# Learning from Variants of a Minibinder Against a Cyclo-Ligase

The target is 5-formyltetrahydrofolate cyclo-ligase from Clostridia, and the binder is a minibinder of 93 residues.

Target sequence: MKDELRSRMKKQRRALSKEMRERFSTQIQEHVWLLLENAKSVMLYADNFGEVQTAPLAEKLLQKGIGVYYPRVLGEGKMEAVRIAALSELAPGAMGILEPVGNEIARDADVIILPGLAFSKAGARLGFGAGYYDRFLENSCGRFVALAYSFQVVDEIPVQPHDIPVHMIVTENGVHDCKEAQE

Starting binder sequence: AKKKKKKIKKAVKKELDKMAKAVGSAEEVQKLRDEALRNIEMAIDNVFDAYGEEDSEEDEPTEEQEQELFESIEVRMNYFAMKLQEYLERLNQ

This is the structural model for those sequences.
């Protein structure tokens, strides 16, 4: 069941042209900005191929003096949030994703922006299977905000023990508060 | 897509080995090379995982997606070259 959903999501992402990905990412960035512009700290992700792009958000946040953090993998399912002052401080990491090279480490952030393969309206998330975000989010007091294309929002996702739901999903169509669907 | 992915990985491995050999056989050089190889191979896997299926030649990355991959590999190769240069500078201190 999860494997079929993963395959379907990969096919739909593959169909996105570079132009469409940039257009949808820009719309998503505009929608999510209202949640970020007054935060003290924001954790972003370094987008992988086909994911919603985040670099313009990082630049705007840095220009406003908001603390910007990126994940760095420590191994054994653990990761840490590391502050950057410029996107040039991201370098190739152990998981094939760009990671921060600095030493200003935090356990949490006011807003945590995260990716995924699929999301339900209730906030369930289908990730890449390693559990790094679920472990990081377990002790977080921040607001969990997913960035997703609208096609990645599905009716149901099988829930596992220790899966941490997101609070909001932002697509090219707008912001969805997952708390409303839980009622 | 499985055959093309293997070809790209083989070419990357060969180039990384060539770069490492040009610097030397020290344990630190080998660790840097292993780290770079692991990073680049995972990046290649991520592109093929994002855009294609391993068992289907019909699901090849588009020309546009391949260009994105090659640009990513270049960035990672340049990072490895930088780490090798830093190593050589430490030896001269």
């Amino acid at each position: 069941m999860k494997d079929e959903l993963r395959s379907r999501m990969k096919k739909q992402r593959r169909a996105l042209s570079k132009e469409m990905r940039e257009r949808f990412s820009t719309q998503i960035q505009e929608h999510v900005w209202l949640l970020l512009e007054n935060a003290k700290s924001v954790m972003l992700y370094a987008d992988n191929f086909g994911e919603v792009q985040t670099a313009p958000l990082a630049e705007k946040l840095l220009q406003k003096g908001i603390g910007v953090y990126y994940p760095r993998v420590l191994g054994e399912g653990k990761m840490e949030a590391v502050r950057i002052a410029a996107l040039s401080e991201l370098a190739p990491g152990a998981m094939g994703i760009l990671e921060p090279v600095g030493n200003e480490i935090a356990r949490d952030a006011d807003v945590i922006i995260l990716p995924g393969l699929a999301f339900s309206k209730a906030g369930a998330r289908l990730g890449f299977g390693a559990g790094y975000y679920d472990r990081f989010l377990e002790n977080s007091c921040g607001r969990f905000v997913a960035l997703a294309y609208s096609f990645q929002v599905v009716d149901e996702i099988p829930v596992q023990p220790h899966d941490i739901p997101v609070h909001m999903i932002v697509t090219e169509n707008g912001v969805h508060d997952c708390k409303e669907a839980q009622e | 897509a499985k055959k093309k992915k293997k070809k790209i990985k083989k070419a990357v491995k060969k180039e990384l080995d060539k770069m490492a050999k040009a610097v030397g056989s020290a344990e630190e050089v080998q660790k840097l090379r292993d780290e770079a190889l692991r990073n680049i191979e995972m990046a290649i896997d991520n592109v093929f995982d994002a855009y294609g299926e391993e068992d289907s030649e019909e699901d090849e990355p588009t020309e546009e997606q391949e260009q994105e991959l090659f640009e990513s590999i270049e960035v990672r190769m340049n990072y490895f070259a930088m780490k090798l240069q830093e190593y050589l500078e430490r030896l001269n201190q």

Every structure and every outcome below is computed by a model rather than measured in an experiment, so each effect is a prediction.

## Variant 1: Ala43 to Tyr with Asn46 to Lys

Each variant is compared with the parent sequence, meaning the best design so far; here that is the starting binder. It seems that Ala43 to Tyr with Asn46 to Lys, placed in the parent sequence, is unfavorable to predicted binding. Both residues sit on the binder's helix 2. In the parent, Ala43 only grazes the target's Phe49 and Gly96, while Asn46 rests against the target's Asn48. In the variant, the model places neither new side chain with confidence. A likely reason is bulk: both replacements are much larger than what they replace. The two changes come together, so neither can be blamed alone. The parent stays as it is.

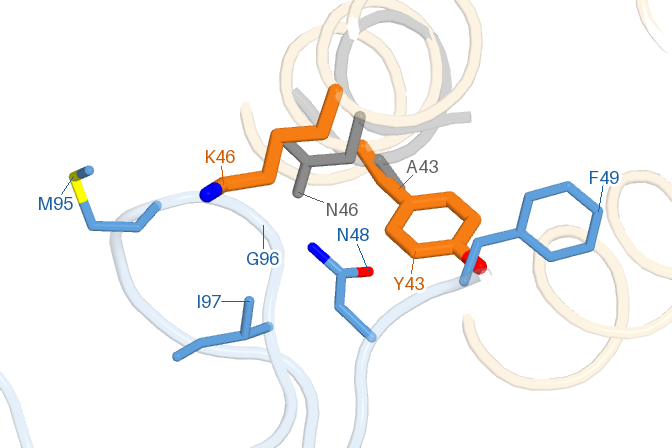
Close-up of Ala43 to Tyr and Asn46 to Lys, with the old side chains in gray, the new ones in orange and the target's Asn48, Phe49, Met95, Gly96 and Ile97 in blue. In every panel, a dashed line is a polar contact in that particular model; some don't hold up in repeat predictions, and the text doesn't count them.

## Variant 2: Asn46 to Val

Scoring Asn46 to Val suggests poorer predicted binding to the target. This is a single change, so the effect belongs to position 46 on helix 2. The parent's Asn46 sits against the target's Asn48, a polar neighbor. Valine is close to asparagine in size but has no polar group, and the model finds no reliable placement for it. The loss of polarity is a reasonable inference for the drop. The parent keeps Asn46.

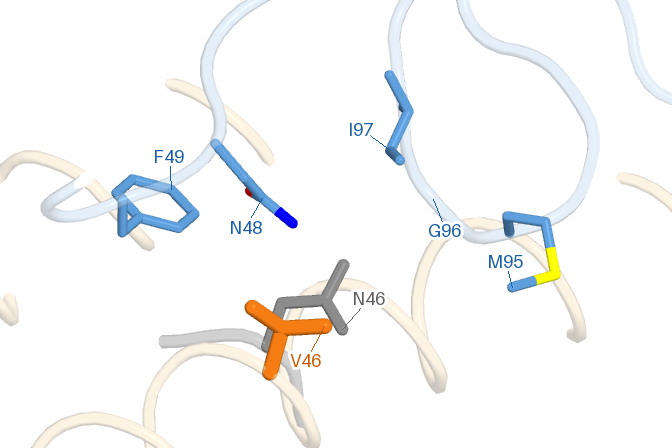
Close-up of Asn46 to Val, with the target's Asn48, Phe49, Met95, Gly96 and Ile97.

## Variant 3: Met42 to Gln with Tyr79 to Phe

Following Met42 to Gln and Tyr79 to Phe, this binder is predicted to bind the target about as strongly as before. Met42, on helix 2, lies against the target's Met95; Gln42 keeps that contact and adds the target's Gly96. Tyr79, on helix 3, covers the target's Ala91 and Pro92, and Phe79 covers the same pair. The backbone of the binder's Asp49 also gains a hydrogen bond to the target's Lys10. Tyrosine and phenylalanine share an aromatic ring, which probably explains why the contact at position 79 survives without the hydroxyl. With no gain, the variant is set aside.

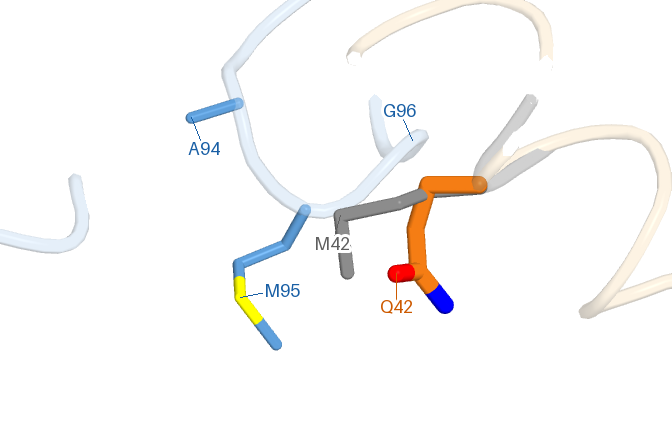
Close-up of Met42 to Gln, with the target's Ala94, Met95 and Gly96.

## Variant 4: Glu54 to Pro

Introducing Glu54 to Pro into the binder roughly keeps its predicted affinity for the target. Position 54 lies in the loop between helices 2 and 3, and neither the glutamate nor the proline makes a lasting contact with the target. A residue that does not touch its partner often has little direct influence on binding, and that is the simplest reading here. The parent retains Glu54.

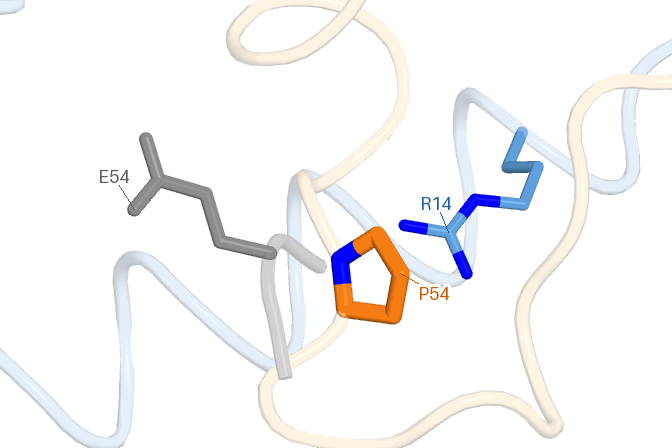
Close-up of Glu54 to Pro, with the target's Arg14.

## Variant 5: Asn39 to His with Tyr79 to His

With the parent sequence as the baseline, Asn39 to His together with Tyr79 to His lowers predicted affinity for the target. Asn39, on helix 2, lies against the target's Pro92, and its side chain hydrogen-bonds to the backbone of the target's Gly93. Tyr79, on helix 3, covers the target's Ala91 and Pro92. Neither histidine is placed with confidence, so both sets of contacts become uncertain. Histidine is aromatic but smaller and more polar than tyrosine, which may suit the nonpolar Ala91 and Pro92 less well. The pair cannot be separated, and the parent is unchanged.

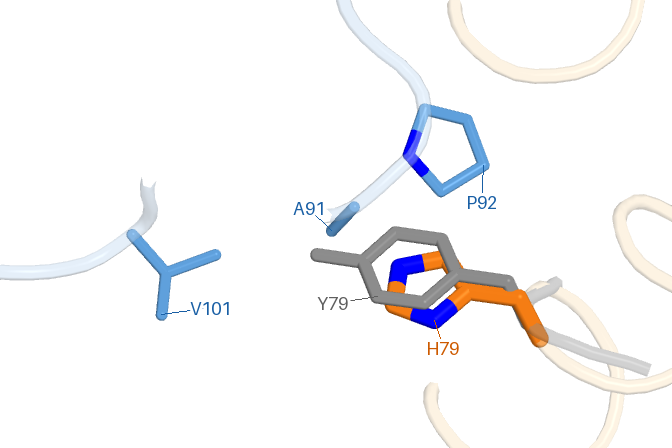
Close-up of Tyr79 to His, with the variant laid onto the earlier design's pose and the target's Ala91, Pro92 and Val101 shown.

## Variant 6: Asn39 to Gln with Glu68 to Ile

It seems that Asn39 to Gln with Glu68 to Ile, placed in the parent sequence, is unfavorable to predicted binding. Gln39 keeps the amide group of Asn39 but is longer, and the model is unsure where it goes. On helix 3, the parent's Glu68 forms a salt bridge with the target's Arg21 and also lies against the target's Phe49. Isoleucine has no charge to offer Arg21, so losing that attraction is a plausible cause, though the change at position 39 may contribute as well. Neither change is carried forward.

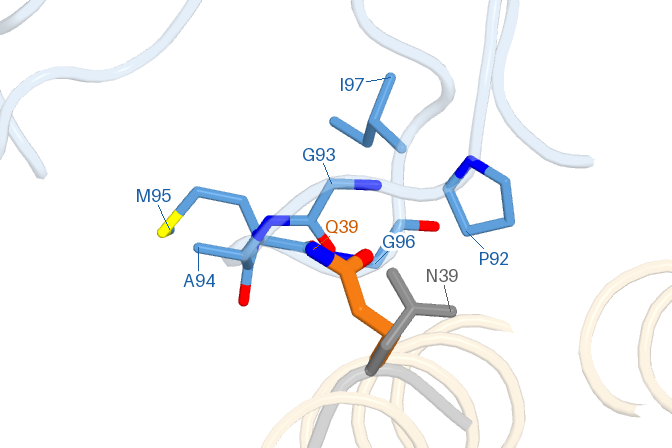
Close-up of Asn39 to Gln, with the variant laid onto the earlier design's pose and the target's Pro92, Gly93, Ala94, Met95, Gly96 and Ile97 shown.

## Variant 7: Met42 to His with Ala50 to Gly

Scoring Met42 to His with Ala50 to Gly suggests poorer predicted binding to the target. Both positions are on helix 2. In the parent, Met42 lies against the target's Met95, and Ala50 against the target's Phe49. After the changes, neither residue has a dependable position. Glycine lacks a side chain with which to cover Phe49, and it also tends to loosen helices, so it is a reasonable suspect. Histidine could matter too, and the pair does not tell them apart. The parent remains in place.

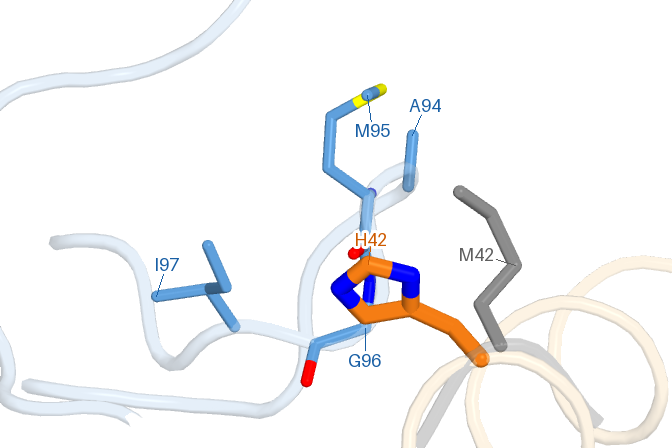
Close-up of Met42 to His, with the variant laid onto the earlier design's pose and the target's Ala94, Met95, Gly96 and Ile97 shown.

## Variant 8: Asn39 to Gln with Tyr79 to Arg

Following Asn39 to Gln and Tyr79 to Arg, this binder is predicted to bind the target more weakly. Gln39 appears again with a new partner, and again the model cannot settle its position. Arg79 replaces the aromatic ring that covers the target's Ala91 and Pro92, and it too lacks a trusted placement. A charged side chain is a poor chemical match for those two nonpolar residues, which may account for part of the loss. How much comes from each change remains open. The parent keeps Asn39 and Tyr79.

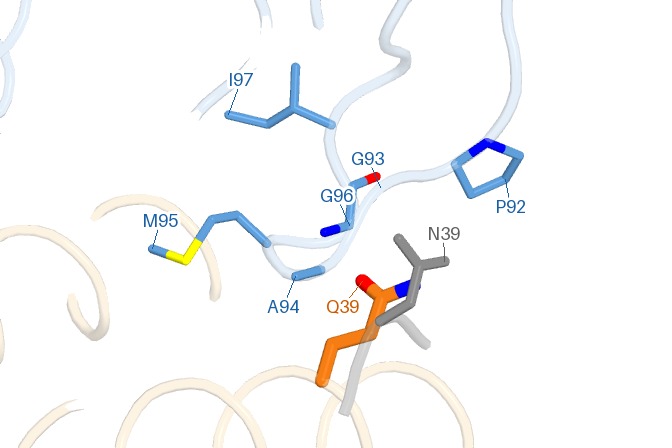
Close-up of Asn39 to Gln, with the target's Pro92, Gly93, Ala94, Met95, Gly96 and Ile97.

## Variant 9: Glu27 to Ala with Asn39 to Ser

Introducing Glu27 to Ala and Asn39 to Ser into the binder raises its predicted affinity for the target. Position 27, on helix 2, makes no steady contact with the target before or after. Ser39 gives up the contact with the target's Pro92 but keeps the side-chain hydrogen bond to the backbone of Gly93. Elsewhere, the binder's Arg38 now rests on the target's Ala94, while the salt bridge from the binder's Asp49 to the target's Lys10 disappears. Serine's small, polar side chain may simply fit here with less crowding, but Glu27 to Ala could share the credit. Both changes are carried forward into a new parent sequence.

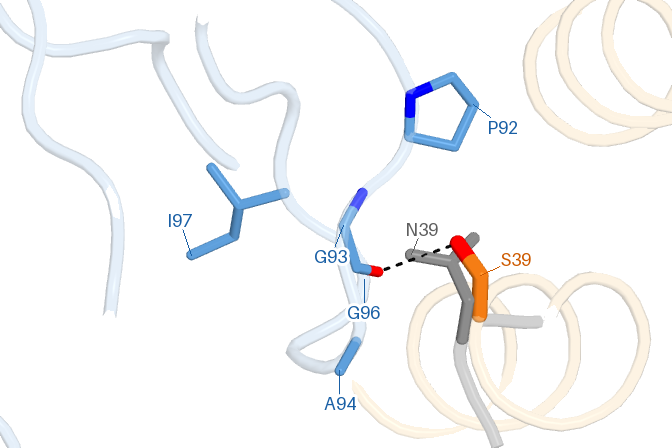
Close-up of Asn39 to Ser, with the target's Pro92, Gly93, Ala94, Gly96 and Ile97.

## Variant 10: Val47 to Phe

With the new parent sequence as the baseline, Val47 to Phe raises predicted affinity for the target by a large margin. Position 47 is on helix 2, facing the target's Phe49. Valine already touches that ring, and phenylalanine keeps the contact with a larger, aromatic surface. Nearby, the binder's Asn46 now also meets Phe49, and its Asp59 rests on the target's Arg14. Because this is a single change, the gain belongs to it, and the added aromatic surface is the likely reason. Phe47 joins the parent sequence.

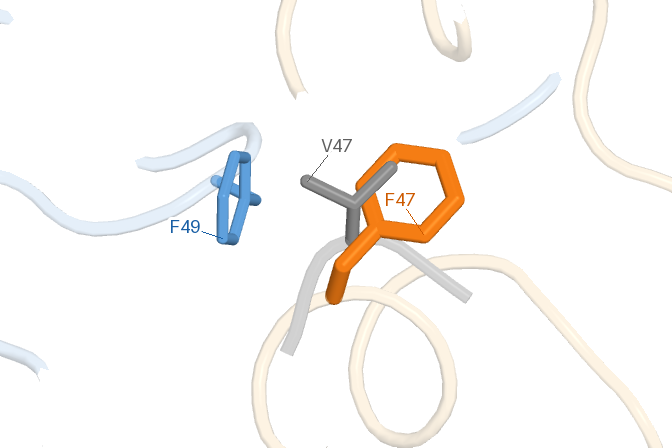
Close-up of Val47 to Phe, with the target's Phe49.

## Variant 11: Asn46 to Thr with Glu53 to Val

It seems that Asn46 to Thr with Glu53 to Val, placed in the parent sequence, is largely inconsequential for predicted binding. In this parent, Asn46 lies against the target's Asn48 and Phe49, and its side chain hydrogen-bonds to the backbone of Met95. Thr46 makes only slight contact with the first two and loses the hydrogen bond. In the loop, Glu53 merely brushes the target's Ser7, Lys10 and Arg14, while Val53 settles against Arg14. The salt bridge between the binder's Asp49 and the target's Lys10 returns, which may offset the loss at position 46. The parent does not change.

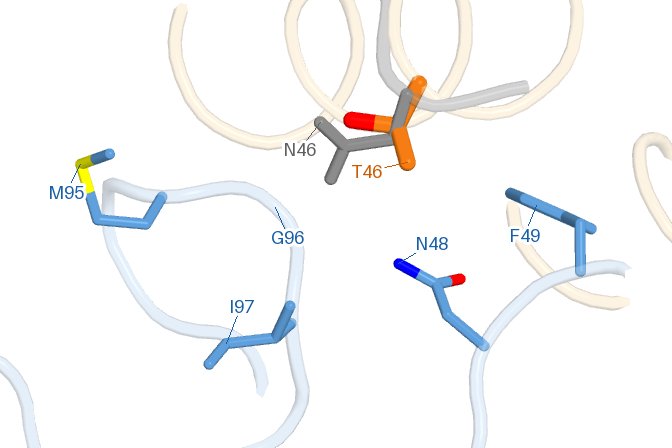
Close-up of Asn46 to Thr, with the target's Asn48, Phe49, Met95, Gly96 and Ile97.

## Variant 12: Tyr51 to Glu with Glu60 to Leu

Scoring Tyr51 to Glu with Glu60 to Leu suggests far poorer predicted binding to the target. Tyr51, near the end of helix 2, covers the target's Arg13, Arg14, Phe49 and Gly50, and its side chain hydrogen-bonds to the backbone of Gly50. Glu51 keeps only Arg14, including the hydrogen bond made by the binder's own backbone. In the loop, Glu60's faint contact with Arg14 vanishes with leucine. The binder's Asn46, Ala50 and Glu68 all lose Phe49, though its Leu69 gains it. Glutamate's charge suits the arginines, but it apparently cannot replace tyrosine's broad aromatic surface. Both original residues stay.

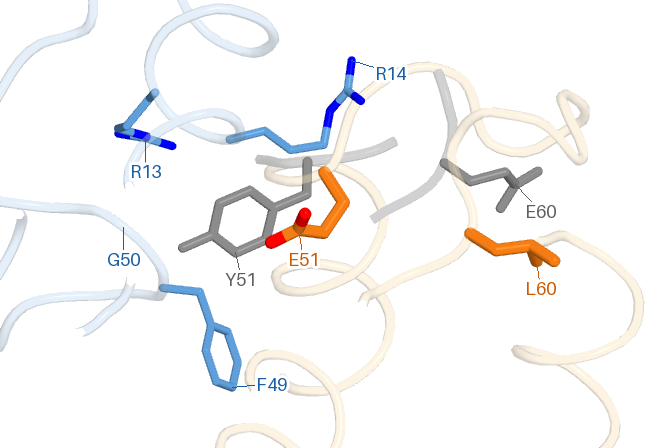
Close-up of Tyr51 to Glu and Glu60 to Leu, with the target's Arg13, Arg14, Phe49 and Gly50.

## Variant 13: Arg38 to Gln with Ser72 to Ala

Following Arg38 to Gln and Ser72 to Ala, this binder is predicted to bind the target more strongly. Gln38, on helix 2, still rests on the target's Ala94, as Arg38 does. Ala72, on helix 3, still meets the target's Phe49, as Ser72 does. The only listed difference is a loss: the binder's Tyr51 no longer touches the target's Arg13. The contacts therefore do not explain the gain. Alanine's nonpolar surface may suit Phe49 better than serine's hydroxyl, but that is a guess, and the two changes are not separated. Both enter the parent sequence.

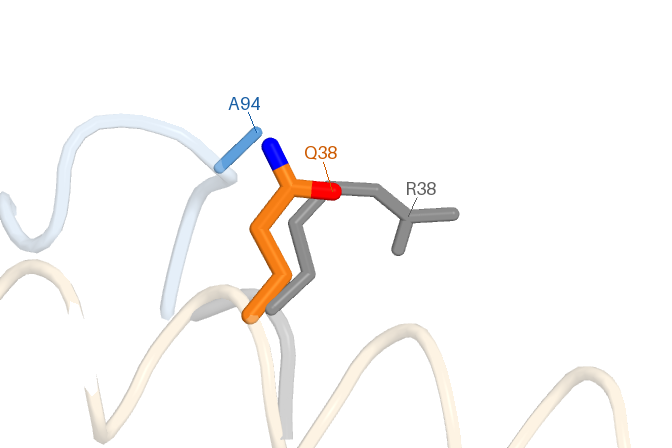
Close-up of Arg38 to Gln, with the target's Ala94.

## Variant 14: Arg76 to Val

Introducing Arg76 to Val into the binder leaves its predicted affinity for the target about where it was. On helix 3, Arg76 lies against the target's Pro92, and its side chain hydrogen-bonds to the backbone of Gly96. Valine keeps the contact with Pro92 but cannot make the hydrogen bond. Its nonpolar match to proline may compensate for that loss. The parent keeps Arg76.

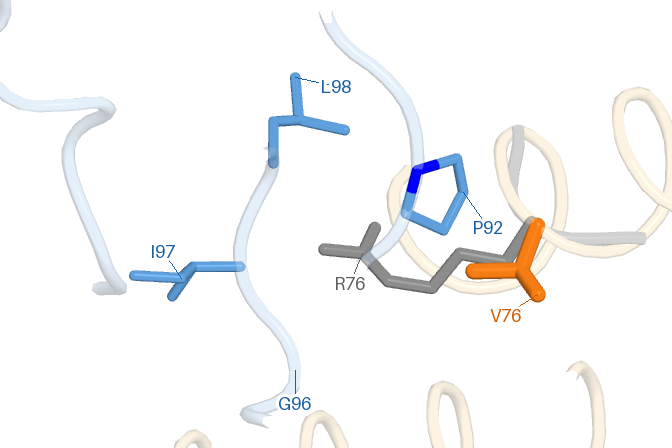
Close-up of Arg76 to Val, with the target's Pro92, Gly96, Ile97 and Leu98.

## Variant 15: Leu69 to Phe with Arg76 to Phe

With the parent sequence as the baseline, Leu69 to Phe with Arg76 to Phe holds predicted affinity for the target near its starting level. Both positions are on helix 3. Residue 69 only skims the target's Phe49, whether it is leucine or phenylalanine. Phe76 loses arginine's hydrogen bond to Gly96 but spreads over the target's Pro92, Gly96 and Ile97, and the binder's Ala43 now touches Gly96. The wider nonpolar contact perhaps balances the lost hydrogen bond. Neither change is kept.

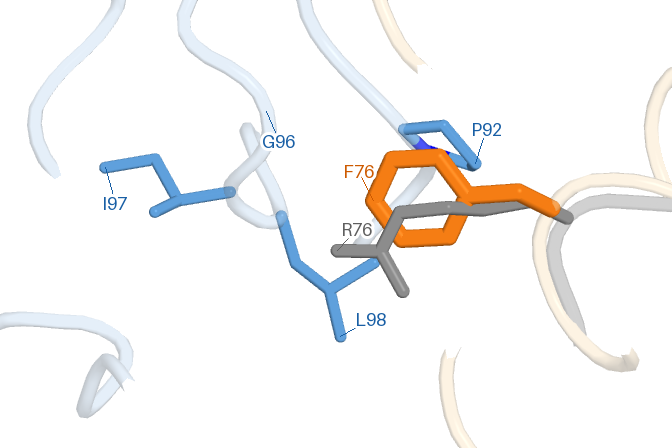
Close-up of Arg76 to Phe, with the target's Pro92, Gly96, Ile97 and Leu98.

## Variant 16: Asp49 to Pro with Ala50 to Ile

It seems that Asp49 to Pro with Ala50 to Ile, placed in the parent sequence, is highly unfavorable to predicted binding. Both residues lie on helix 2. Asp49 forms a salt bridge with the target's Lys10, and Ala50 rests on the target's Phe49. In the variant the whole binder shifts: Pro49 lies against the target's Ser7, Lys10 and Lys11, with a backbone hydrogen bond to Ser7, and Ile50 scarcely reaches Ser7. Ser39 trades its hydrogen bond to Gly93 for others to the backbone of Ala94 and Met95, and Asn46 loses Asn48 and its bond to Met95. Proline disrupts helices, so it may drive the shift, but isoleucine's bulk could also contribute. The parent is retained.

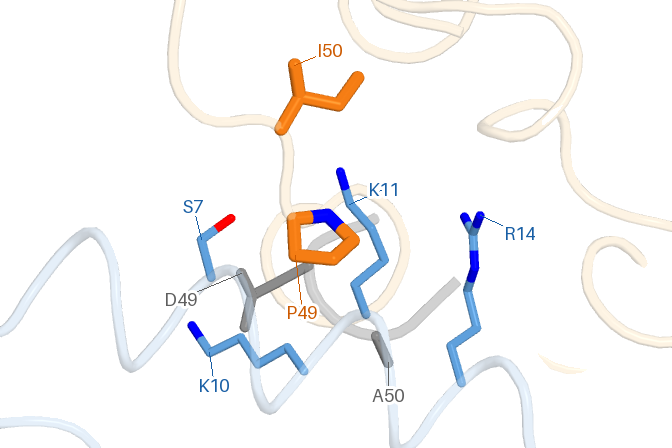
Close-up of Asp49 to Pro and Ala50 to Ile, with the old binder laid onto the new pose and the target's Ser7, Lys10, Lys11 and Arg14 shown.

## Variant 17: Asn46 to Met with Glu53 to Asp

Scoring Asn46 to Met with Glu53 to Asp suggests poorer predicted binding to the target. Met46 still touches the target's Asn48 but leaves Phe49 for Gly96 and Ile97, and it cannot make asparagine's hydrogen bond to the backbone of Met95. In the loop, Asp53 loses the salt bridge that Glu53 makes with the target's Arg14, keeping only faint contact with Arg14 and Ser7. The binder's Asp49 gains a backbone hydrogen bond to Lys10. The lost polar bond at position 46 is a plausible cause, though this pair alone cannot prove it. The parent stands.

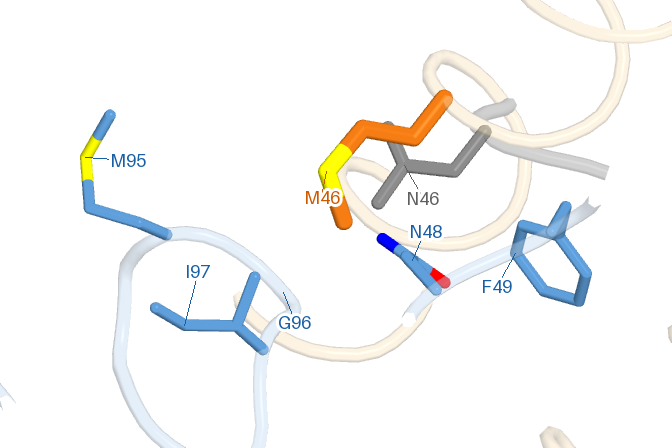
Close-up of Asn46 to Met, with the target's Asn48, Phe49, Met95, Gly96 and Ile97.

## Variant 18: Glu53 to Asp

Following Glu53 to Asp, this binder is predicted to bind the target about as strongly as before. Aspartate has the same charge as glutamate but is one carbon shorter, which probably explains why the salt bridge to the target's Arg14 gives way to a passing touch. Losing it costs little here. That also informs the previous variant: since this change alone is nearly neutral, Asn46 to Met is the more likely source of the loss there. The parent keeps Glu53.

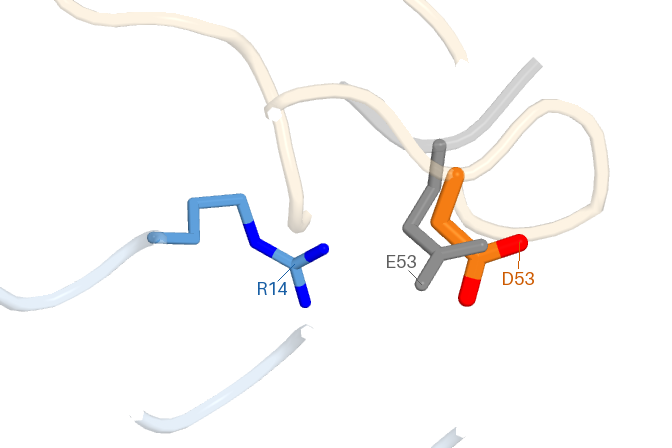
Close-up of Glu53 to Asp, with the target's Arg14.

## The best design

The best design overall is the parent sequence after Arg38 to Gln and Ser72 to Ala. It also carries Glu27 to Ala, Asn39 to Ser and Val47 to Phe, and it is predicted to bind far better than the starting binder.

Final binder sequence: AKKKKKKIKKAVKKELDKMAKAVGSAAEVQKLRDEALQSIEMAIDNFFDAYGEEDSEEDEPTEEQEQELFEAIEVRMNYFAMKLQEYLERLNQ

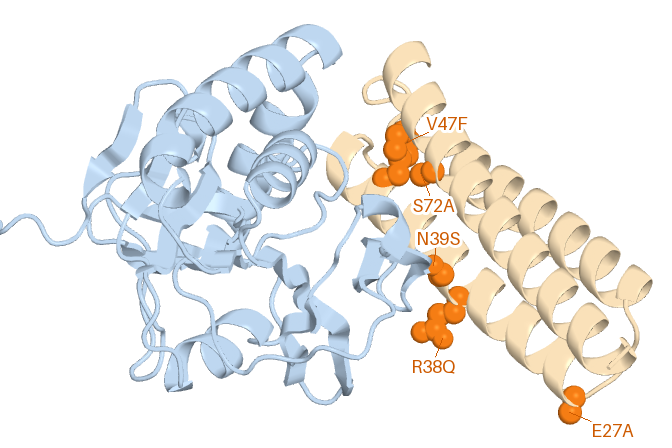
The whole final complex, with the target in pale blue, the binder in pale orange and the side chains that differ from the start as orange spheres.

## What this target wants from a binder

The predictions favor a binder that covers the target's Phe49 with nonpolar and aromatic surface. Phe47 has the clearest support, as a single change with a large gain. Tyr51 appears valuable too, although its replacement by glutamate was tried only alongside another change. Small Ala50 and Ala72 complete this patch; glycine or isoleucine at position 50 appears only in losing pairs.

Beside the patch, position 46 favors a compact polar residue. Asparagine serves well, valine alone is worse, methionine is probably worse, and threonine is tolerated in a pair. Position 39 seems to want a small side chain that can hydrogen-bond to the backbone of Gly93: serine appears in a winning pair, glutamine and histidine only in losing ones. At position 79, an aromatic ring over Ala91 and Pro92 looks best, with tyrosine and phenylalanine roughly equal, while histidine and arginine occur only in losing pairs.

The target's basic residues call for acidic partners: Asp49 for Lys10, and Glu68 for Arg21. The evidence for both comes from paired changes, so it is suggestive only. Glu53 pairs with Arg14 but is not essential, and position 76 accepts arginine, valine or, in a pair, phenylalanine.

What to avoid, on these predictions, is proline within helix 2 near position 49, charge in place of the aromatic residues, and bulk where a small side chain already fits.